# Nanobody variants against a hemerythrin HHE cation binding domain-containing protein

Target, the Actinocorallia hemerythrin HHE cation binding domain-containing protein: MTSEIRPPAVRPRTAGQPEADLTTFAIIHRAMRGEARRLAALTAEQGDLPFPAEREAALQRHLDHLLHEIHSHHAREDAIVWPVLVASAGAAIDLGPLTEDHAAIDPCLDRIRATRGVARATALADLRDLLDEHITEEEASVFPVLRRYVSKDDWDRCEKEIAKGPFGQMKWVVPLIAAYSTPPELAHLLKEAGPVMRLILRLTRPSFTRLSRAVYGA

Starting nanobody binder, numbered sequentially: EVQLVESGGGLVQAGGSLRLSCAASGFRYLVIALDWYRQAPGKQRVVVASILLDGDTDYSNSVKGRFTISRDNAKNTVYLQMNSLKPEDTAVYYCAAYEFDSSGYHVTDYWGQGTQVTVSS

Predicted structure:
Amino acid sequence: MTSEIRPPAVRPRTAGQPEADLTTFAIIHRAMRGEARRLAALTAEQGDLPFPAEREAALQRHLDHLLHEIHSHHAREDAIVWPVLVASAGAAIDLGPLTEDHAAIDPCLDRIRATRGVARATALADLRDLLDEHITEEEASVFPVLRRYVSKDDWDRCEKEIAKGPFGQMKWVVPLIAAYSTPPELAHLLKEAGPVMRLILRLTRPSFTRLSRAVYGA
Amino acid sequence: EVQLVESGGGLVQAGGSLRLSCAASGFRYLVIALDWYRQAPGKQRVVVASILLDGDTDYSNSVKGRFTISRDNAKNTVYLQMNSLKPEDTAVYYCAAYEFDSSGYHVTDYWGQGTQVTVSS
Repeated sequence: MTSEIRPPAVRPRTAGQPEADLTTFAIIHRAMRGEARRLAALTAEQGDLPFPAEREAALQRHLDHLLHEIHSHHAREDAIVWPVLVASAGAAIDLGPLTEDHAAIDPCLDRIRATRGVARATALADLRDLLDEHITEEEASVFPVLRRYVSKDDWDRCEKEIAKGPFGQMKWVVPLIAAYSTPPELAHLLKEAGPVMRLILRLTRPSFTRLSRAVYGA
Repeated sequence: EVQLVESGGGLVQAGGSLRLSCAASGFRYLVIALDWYRQAPGKQRVVVASILLDGDTDYSNSVKGRFTISRDNAKNTVYLQMNSLKPEDTAVYYCAAYEFDSSGYHVTDYWGQGTQVTVSS
């Protein structure tokens, strides 16, 4: 008997129910692609030259969070979002190709962890390209189905399950979401999420900003 | 029965130093951050220093370089070392703690009673 994450009980959306609000989903996708792109560029520019020791340590802390989040994001899709889609949309969507993509990403994450210099830069460039292709396909095929078949109330319950996790990762993810939000998107997220999100962002944003500056420079 | 008790306030001349303490007890869940706030006469309460669970610190621009927040886990105490004090630092200083229940995705804030710091010119 496992105590693993279970998707919330859901029902197909009816015409009178508001659609799923995919704002956070879109922003975390944008952040993963954006950070992969920035890190691929940073490491390619450095090439074979080592980073200074303090900067390398900051880069590794940032990579640890990013690689963990990429893996967890896709694991939560498989464990929570895909079952909700199947329960709500049935045969309207084929998730097999996307699930296959998730399995292909993990070896790339392992290569990034295991390498430095040009090898790490190559692995980060591969990750950037894999994420660009995967996320483009996912948003094109999954987002319309979520909007059509999953009600806002059901999706909000899914997002609560997806958001559960240790504070150490939340400390990085929450300000990352803010960093990749436009001003209207951030205002929307803060209004919808209420005081817990506002407080966590206030507490965690300075530390995130210092880490980001240590990695990328002023 | 969470308790936060500040001490160490008082009157000091400009250029002087004070060390504030906040003794904390009674938490059931993870304390993710501790802050020092201050409220100057007629002003709103504002944060001046934060220390996170992992030891990361942050400071307002007005105190950066002069104030140091630190934590003694053995004594369950957070400190604010205030050096090079200015009359503008005159305020009631409050300790705040944030307790996080990850199972419920809930944060509770707790506040001390405050300790007066007065910096004379």

All structures and effects described here were computationally predicted, not measured.

## 1. Y98V/F100V

In the binder's CDR3, Y98 lay against target L199 and L203 and hydrogen-bonded to R202, while F100 contacted target M170. Replacing both with valine had a strongly negative predicted effect. The variant could not be placed reliably, perhaps because valine is too short to reach the surfaces covered by the rings.

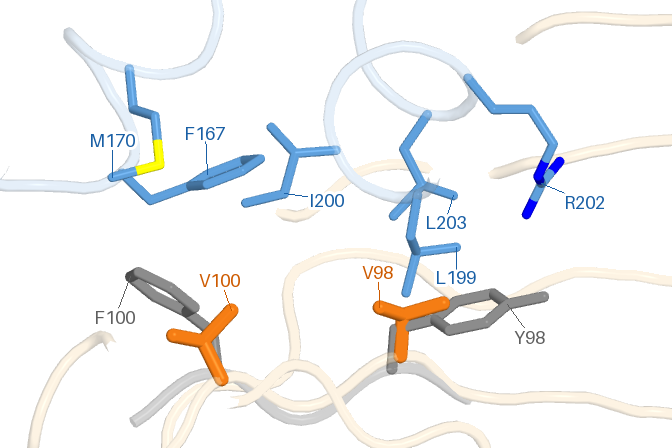
Y98V/F100V overlaid on the earlier pose near target M170, L199, R202 and L203, with old side chains gray, new ones orange and target residues blue. The close-ups each come from a single predicted structure, whose polar contacts are dashed; the discussion ignores those that don't recur across predictions.

## 2. L52K/S102N

Binder L52, in CDR2, rested against target K171, whereas S102 in CDR3 had no consistent partner. The variant was predicted to bind far worse, and its position was uncertain. A lysine beside target K171 could cause charge repulsion, although the two mutations were not separated.

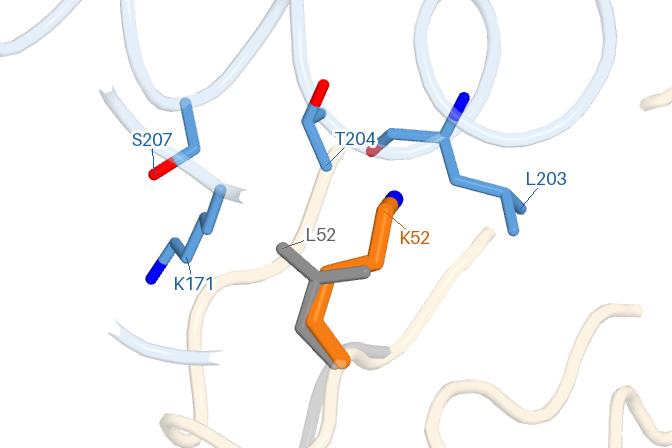
L52K overlaid on the earlier pose near target K171, L203 and S207.

## 3. S103H/V107W

In CDR3, binder S103 grazed target K164, and binder V107 sat against target V196, L199 and I200. The pair was predicted to impair binding. No dependable arrangement emerged, but tryptophan may be too bulky for the nonpolar patch that accommodated valine.

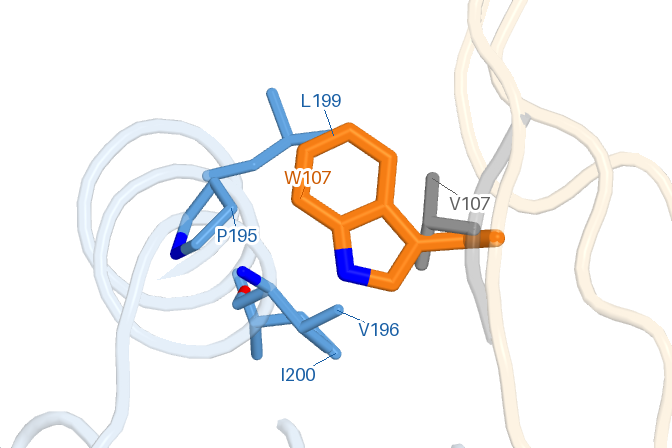
V107W overlaid on the earlier pose near target V196, L199 and I200.

## 4. L52Q/Y98S

Polar residues replaced binder L52, which contacted target K171, and binder Y98, which engaged target L199, R202 and L203. Predicted binding was much worse, with no well-defined complex. Loss of nonpolar surface at either position could account for this, as could loss of the tyrosine's hydrogen bond.

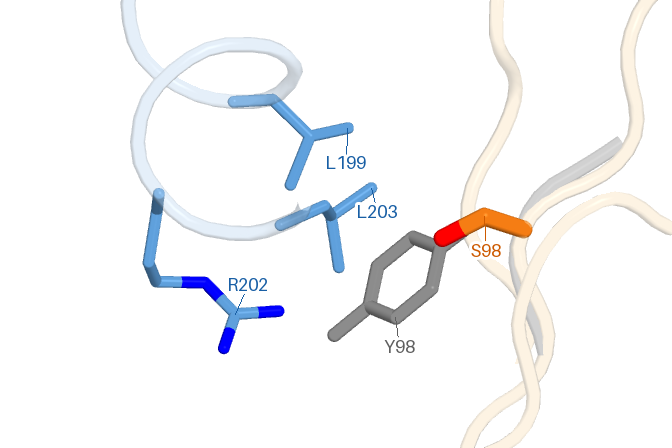
Y98S overlaid on the earlier pose near target L199, R202 and L203.

## 5. D54L/D56G

Both CDR2 aspartates formed salt bridges with target K171, and binder D56 also hydrogen-bonded to target S207. Their replacement was predicted to impair binding severely. New contacts could not be assigned, but neither leucine nor glycine can balance the lysine's charge, which is a likely cause.

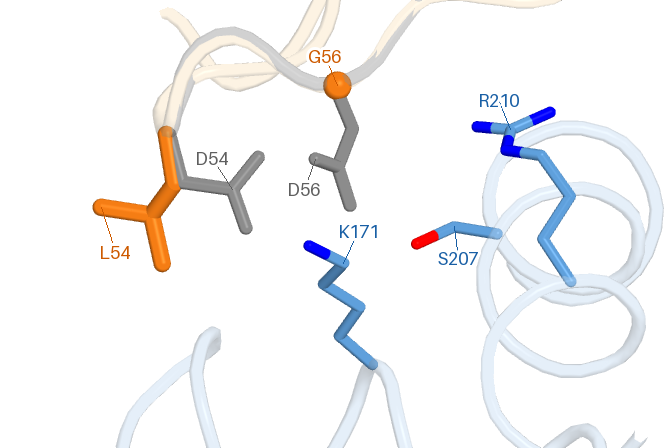
D54L/D56G overlaid on the earlier pose near target K171, S207 and R210.

## 6. T57S/F100Y

Binder T57, in CDR2, made a backbone hydrogen bond with target R210, and binder F100 contacted target M170. The predicted effect was positive, and this variant replaced the starting sequence as the best design so far.

Binder Y100 kept the contact with target M170, added one with F167 and hydrogen-bonded to the backbone of G165. Binder S103 gained a backbone hydrogen bond with target K164, while binder S57 only brushed target R210. The tyrosine hydroxyl plausibly anchored CDR3 to this target loop, although a contribution from T57S cannot be excluded.

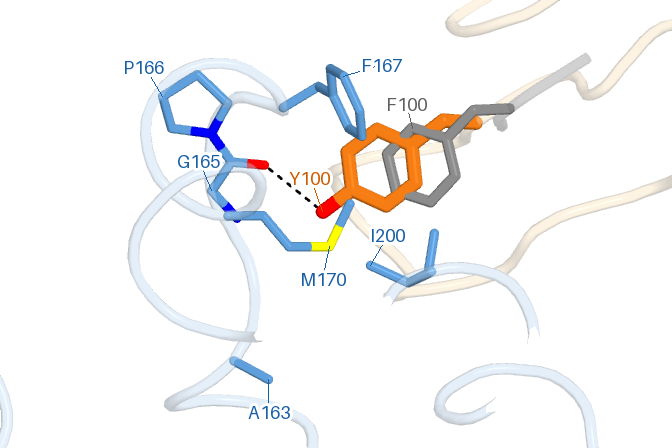
F100Y with target G165, F167 and M170.

## 7. V107T

In the best design so far, binder V107 lay against target L199 and I200. Threonine here had a large negative predicted effect and left the binder's placement unresolved. Because threonine resembles valine in shape but carries a hydroxyl in place of a methyl, the result suggests that this patch needs a nonpolar partner.

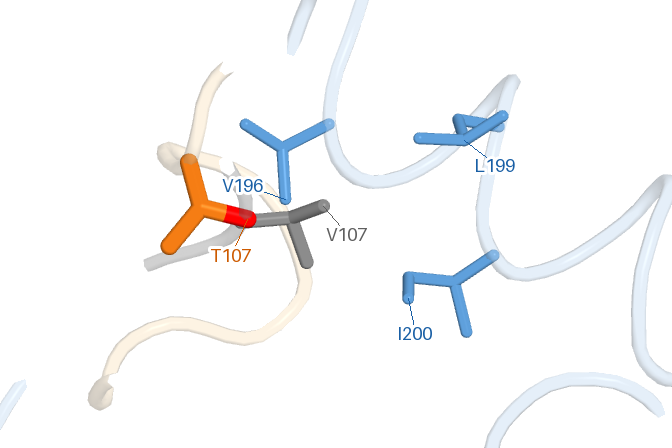
V107T overlaid on the earlier pose near target V196, L199 and I200.

## 8. Y100L

Binder Y100 contacted target F167 and M170 and hydrogen-bonded to the G165 backbone. The leucine variant was predicted to bind worse.

L100 made no persistent contact, and binder S103 lost its hydrogen bond with target K164. Binder Y105 moved from target M170 to K160, touching it and hydrogen-bonding to its backbone. Tyrosine at binder position 100 therefore appeared both to grip the target and to position the neighboring CDR3 residues.

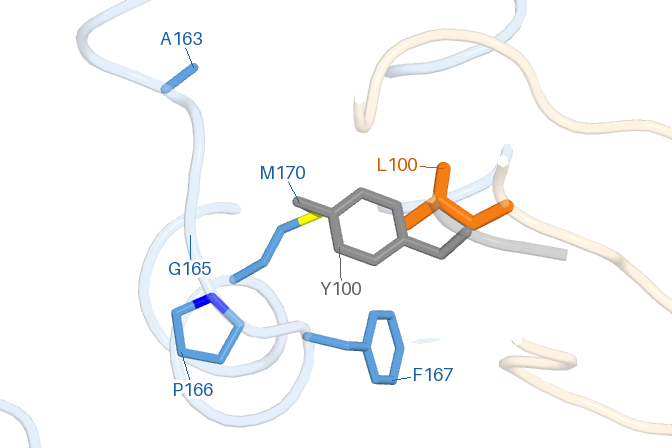
Y100L with target G165, F167 and M170.

## 9. I32D/S50G

Binder I32, in CDR1, leaned on target F167, and S50 in CDR2 lightly touched target R202. Together the mutations were predicted to impair binding greatly, and no reliable complex was obtained. Burying a carboxylate beside phenylalanine would probably be costly, and glycine may also have loosened CDR2.

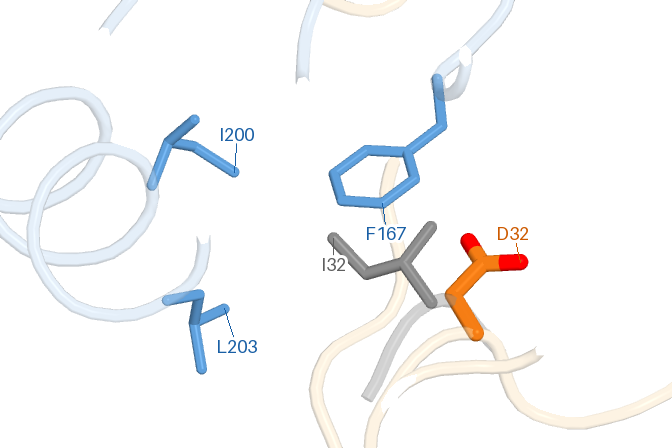
I32D overlaid on the earlier pose near target F167, I200 and L203.

## 10. S57T/Y98H/G104R/Y105N

Binder S57 and G104 made marginal contact with target R210 and K164, respectively. Binder Y98 engaged target L199, R202 and L203, and binder Y105 covered target A163 and M170. The predicted effect was strongly negative, and the new contacts remained undefined. Exchanging two tyrosines for smaller polar residues may have weakened packing, while the arginine could have been repelled by target K164.

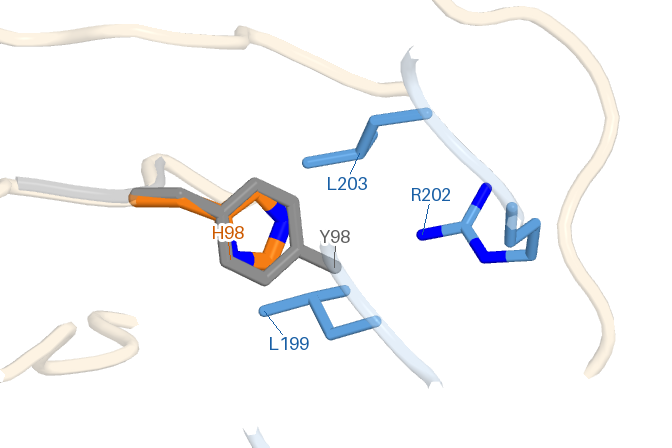
Y98H overlaid on the earlier pose near target L199, R202 and L203.

## 11. L53S

Binder L53, in CDR2, had no stable contact with the target. Serine at this position was predicted to improve binding greatly and was carried forward with T57S/F100Y.

S53 only skimmed target F167, so direct contacts do not explain the size of the gain. A small polar residue may let the loop settle more easily than leucine did.

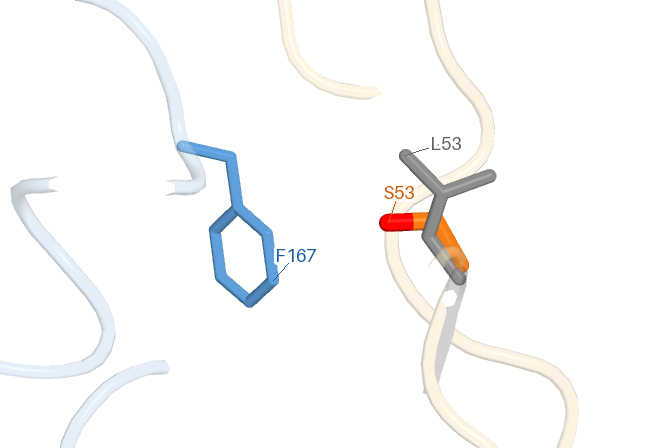
L53S with target F167.

## 12. D54S/S57K/Y98F/V107K

Binder D54 formed a salt bridge with target K171, and binder S57 a backbone hydrogen bond with target R210. In CDR3, Y98 engaged target L199 and R202, while V107 touched target V196 and L199. This combination was predicted to bind much worse and could not be positioned with certainty. Possible causes include losing the salt bridge and the tyrosine hydroxyl, or placing lysines beside an arginine and a nonpolar patch.

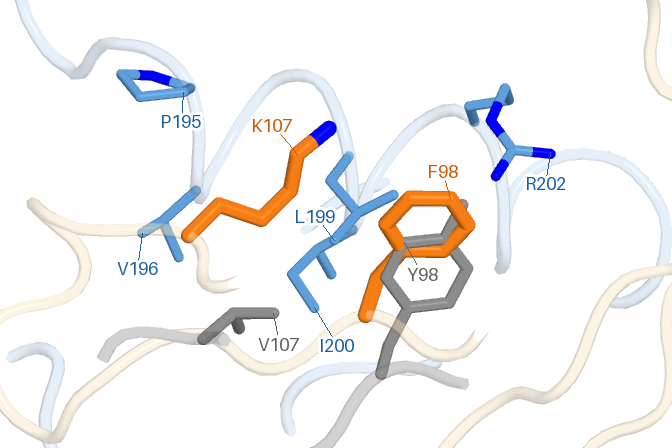
Y98F/V107K overlaid on the earlier pose near target V196, L199 and R202.

## 13. A33L/L52Y/S53P/S103T

Binder A33, in CDR1, and L52 both contacted target L203, with L52 also reaching target K171. Binder S53 grazed target F167, and binder S103 made a backbone hydrogen bond with target K164. A large negative effect was predicted, with no clear binding geometry. The larger residues may have crowded the target helix around L203, and proline may have distorted CDR2.

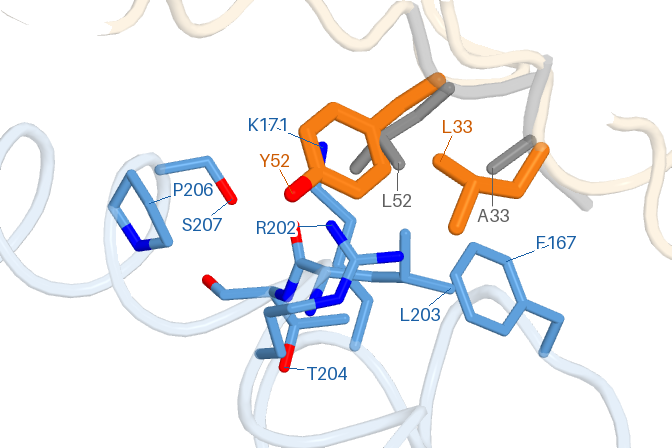
A33L/L52Y overlaid on the earlier pose near target K171, R202 and L203.

## 14. R28T/L30E/L34I/S103E

In the binder's CDR1, R28 and L34 had no regular target partners, and L30 lightly touched target F167. Binder S103 made a backbone hydrogen bond with target K164. The variant was predicted to bind better and became the best design so far.

Contacts at all four positions were essentially unchanged and do not explain the gain. The added negative charge might complement target lysines such as K164, but E103 showed only the existing backbone bond, and no single mutation can be credited.

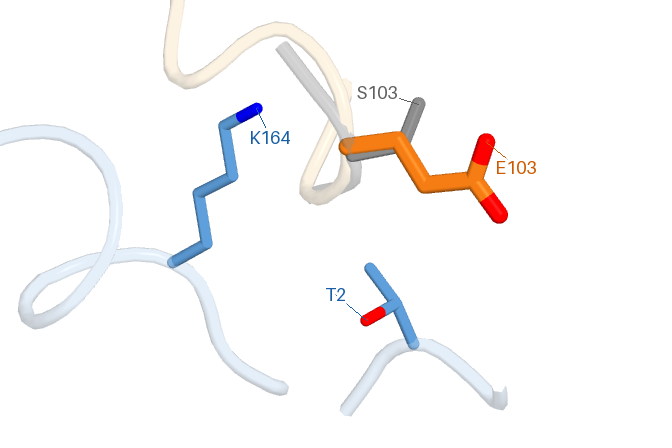
S103E with target T2 and K164.

## 15. I32L/D54N/Y98F/E103M

Binder I32 contacted target F167 and L203, and binder D54 paired with target K171. In CDR3, Y98 engaged target L199, R202 and L203, and E103 made a backbone hydrogen bond with target K164. The mutations were predicted to impair binding markedly.

The nanobody adopted a different pose, with its L32 against target R113 and its F98 against target A114 and R116. Binder M103 touched target H68 and P166, forming a backbone hydrogen bond with H68, while binder N54 had no lasting partner. Removing a salt bridge and a hydrogen-bonding hydroxyl together may have destabilized the original arrangement.

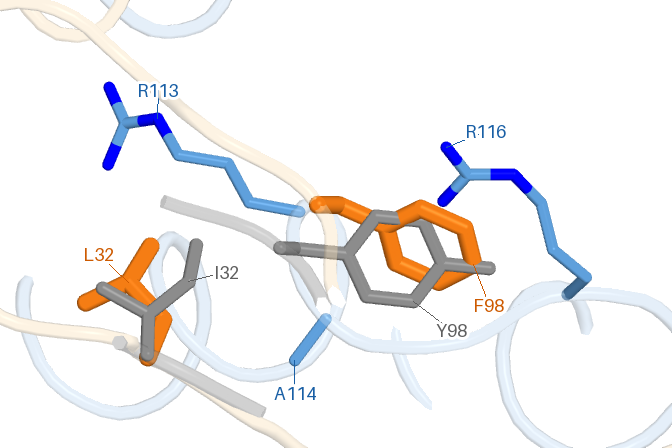
I32L/Y98F near target R113, A114 and R116, with the earlier binder overlaid on the new pose.

## 16. I32M/D56P/D58E/V107M

Binder I32 lay against target F167 and L203, and binder V107 against target V196 and L199. Binder D56 and D58 formed salt bridges with target K171 and R210 and touched S207 and P206, respectively. Predicted binding was far worse, and no trustworthy placement resulted. Proline removed a charge and may have bent CDR2, while the three longer side chains may have fitted poorly.

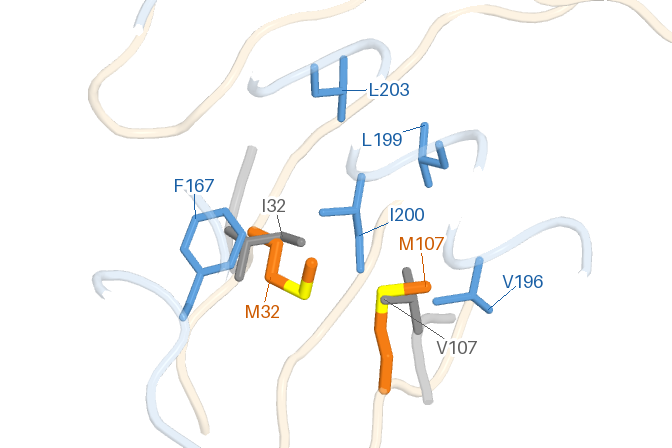
I32M/V107M with target F167, V196, L199 and L203.

## Best design and interface preferences

The best design overall came from trial 14 and carried R28T/L30E/L34I/L53S/T57S/F100Y/S103E. It was predicted to bind far better than the starting nanobody, and its interface was modelled with confidence.

Final sequence: EVQLVESGGGLVQAGGSLRLSCAASGFTYEVIAIDWYRQAPGKQRVVVASILSDGDSDYSNSVKGRFTISRDNAKNTVYLQMNSLKPEDTAVYYCAAYEYDSEGYHVTDYWGQGTQVTVSS

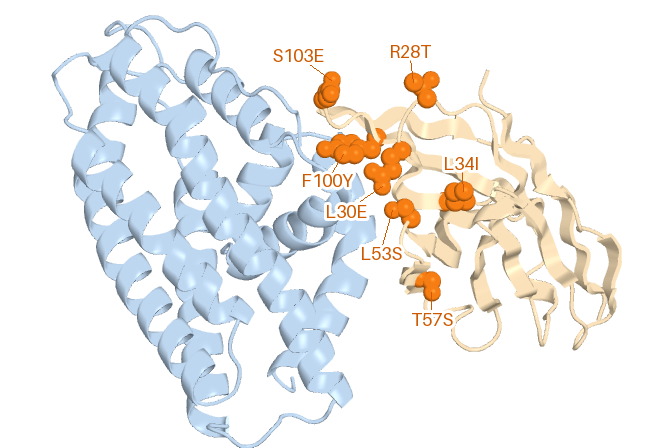
The final complex, with the target pale blue, the binder pale orange and side chains that differ from the start as orange spheres.

The predictions favor compact nonpolar side chains at binder positions 32, 33, 52 and 107, facing target F167, V196, L199 and L203. They also favor tyrosines that combine packing with hydrogen bonding: binder Y98 at target L199, L203 and R202, and binder Y100 at target F167, M170 and G165. Binder Y105 extends this surface over target A163 and K164.

Around these contacts, the preferred binder meets the target's basic residues with aspartates: D35 for target R202, supported by binder Y37, D54 and D56 for target K171, and D58 for target R210.

Single mutations support serine over leucine at binder position 53, tyrosine over leucine at 100 and valine over threonine at 107. The other preferences rest on combined mutations or, for D35 and Y37, on modelled contacts alone. Within those limits, the predictions argue against placing polar or charged groups on the nonpolar patch, adding bulk at 33, 52 or 107, shrinking the interface tyrosines, or removing the aspartates facing target K171.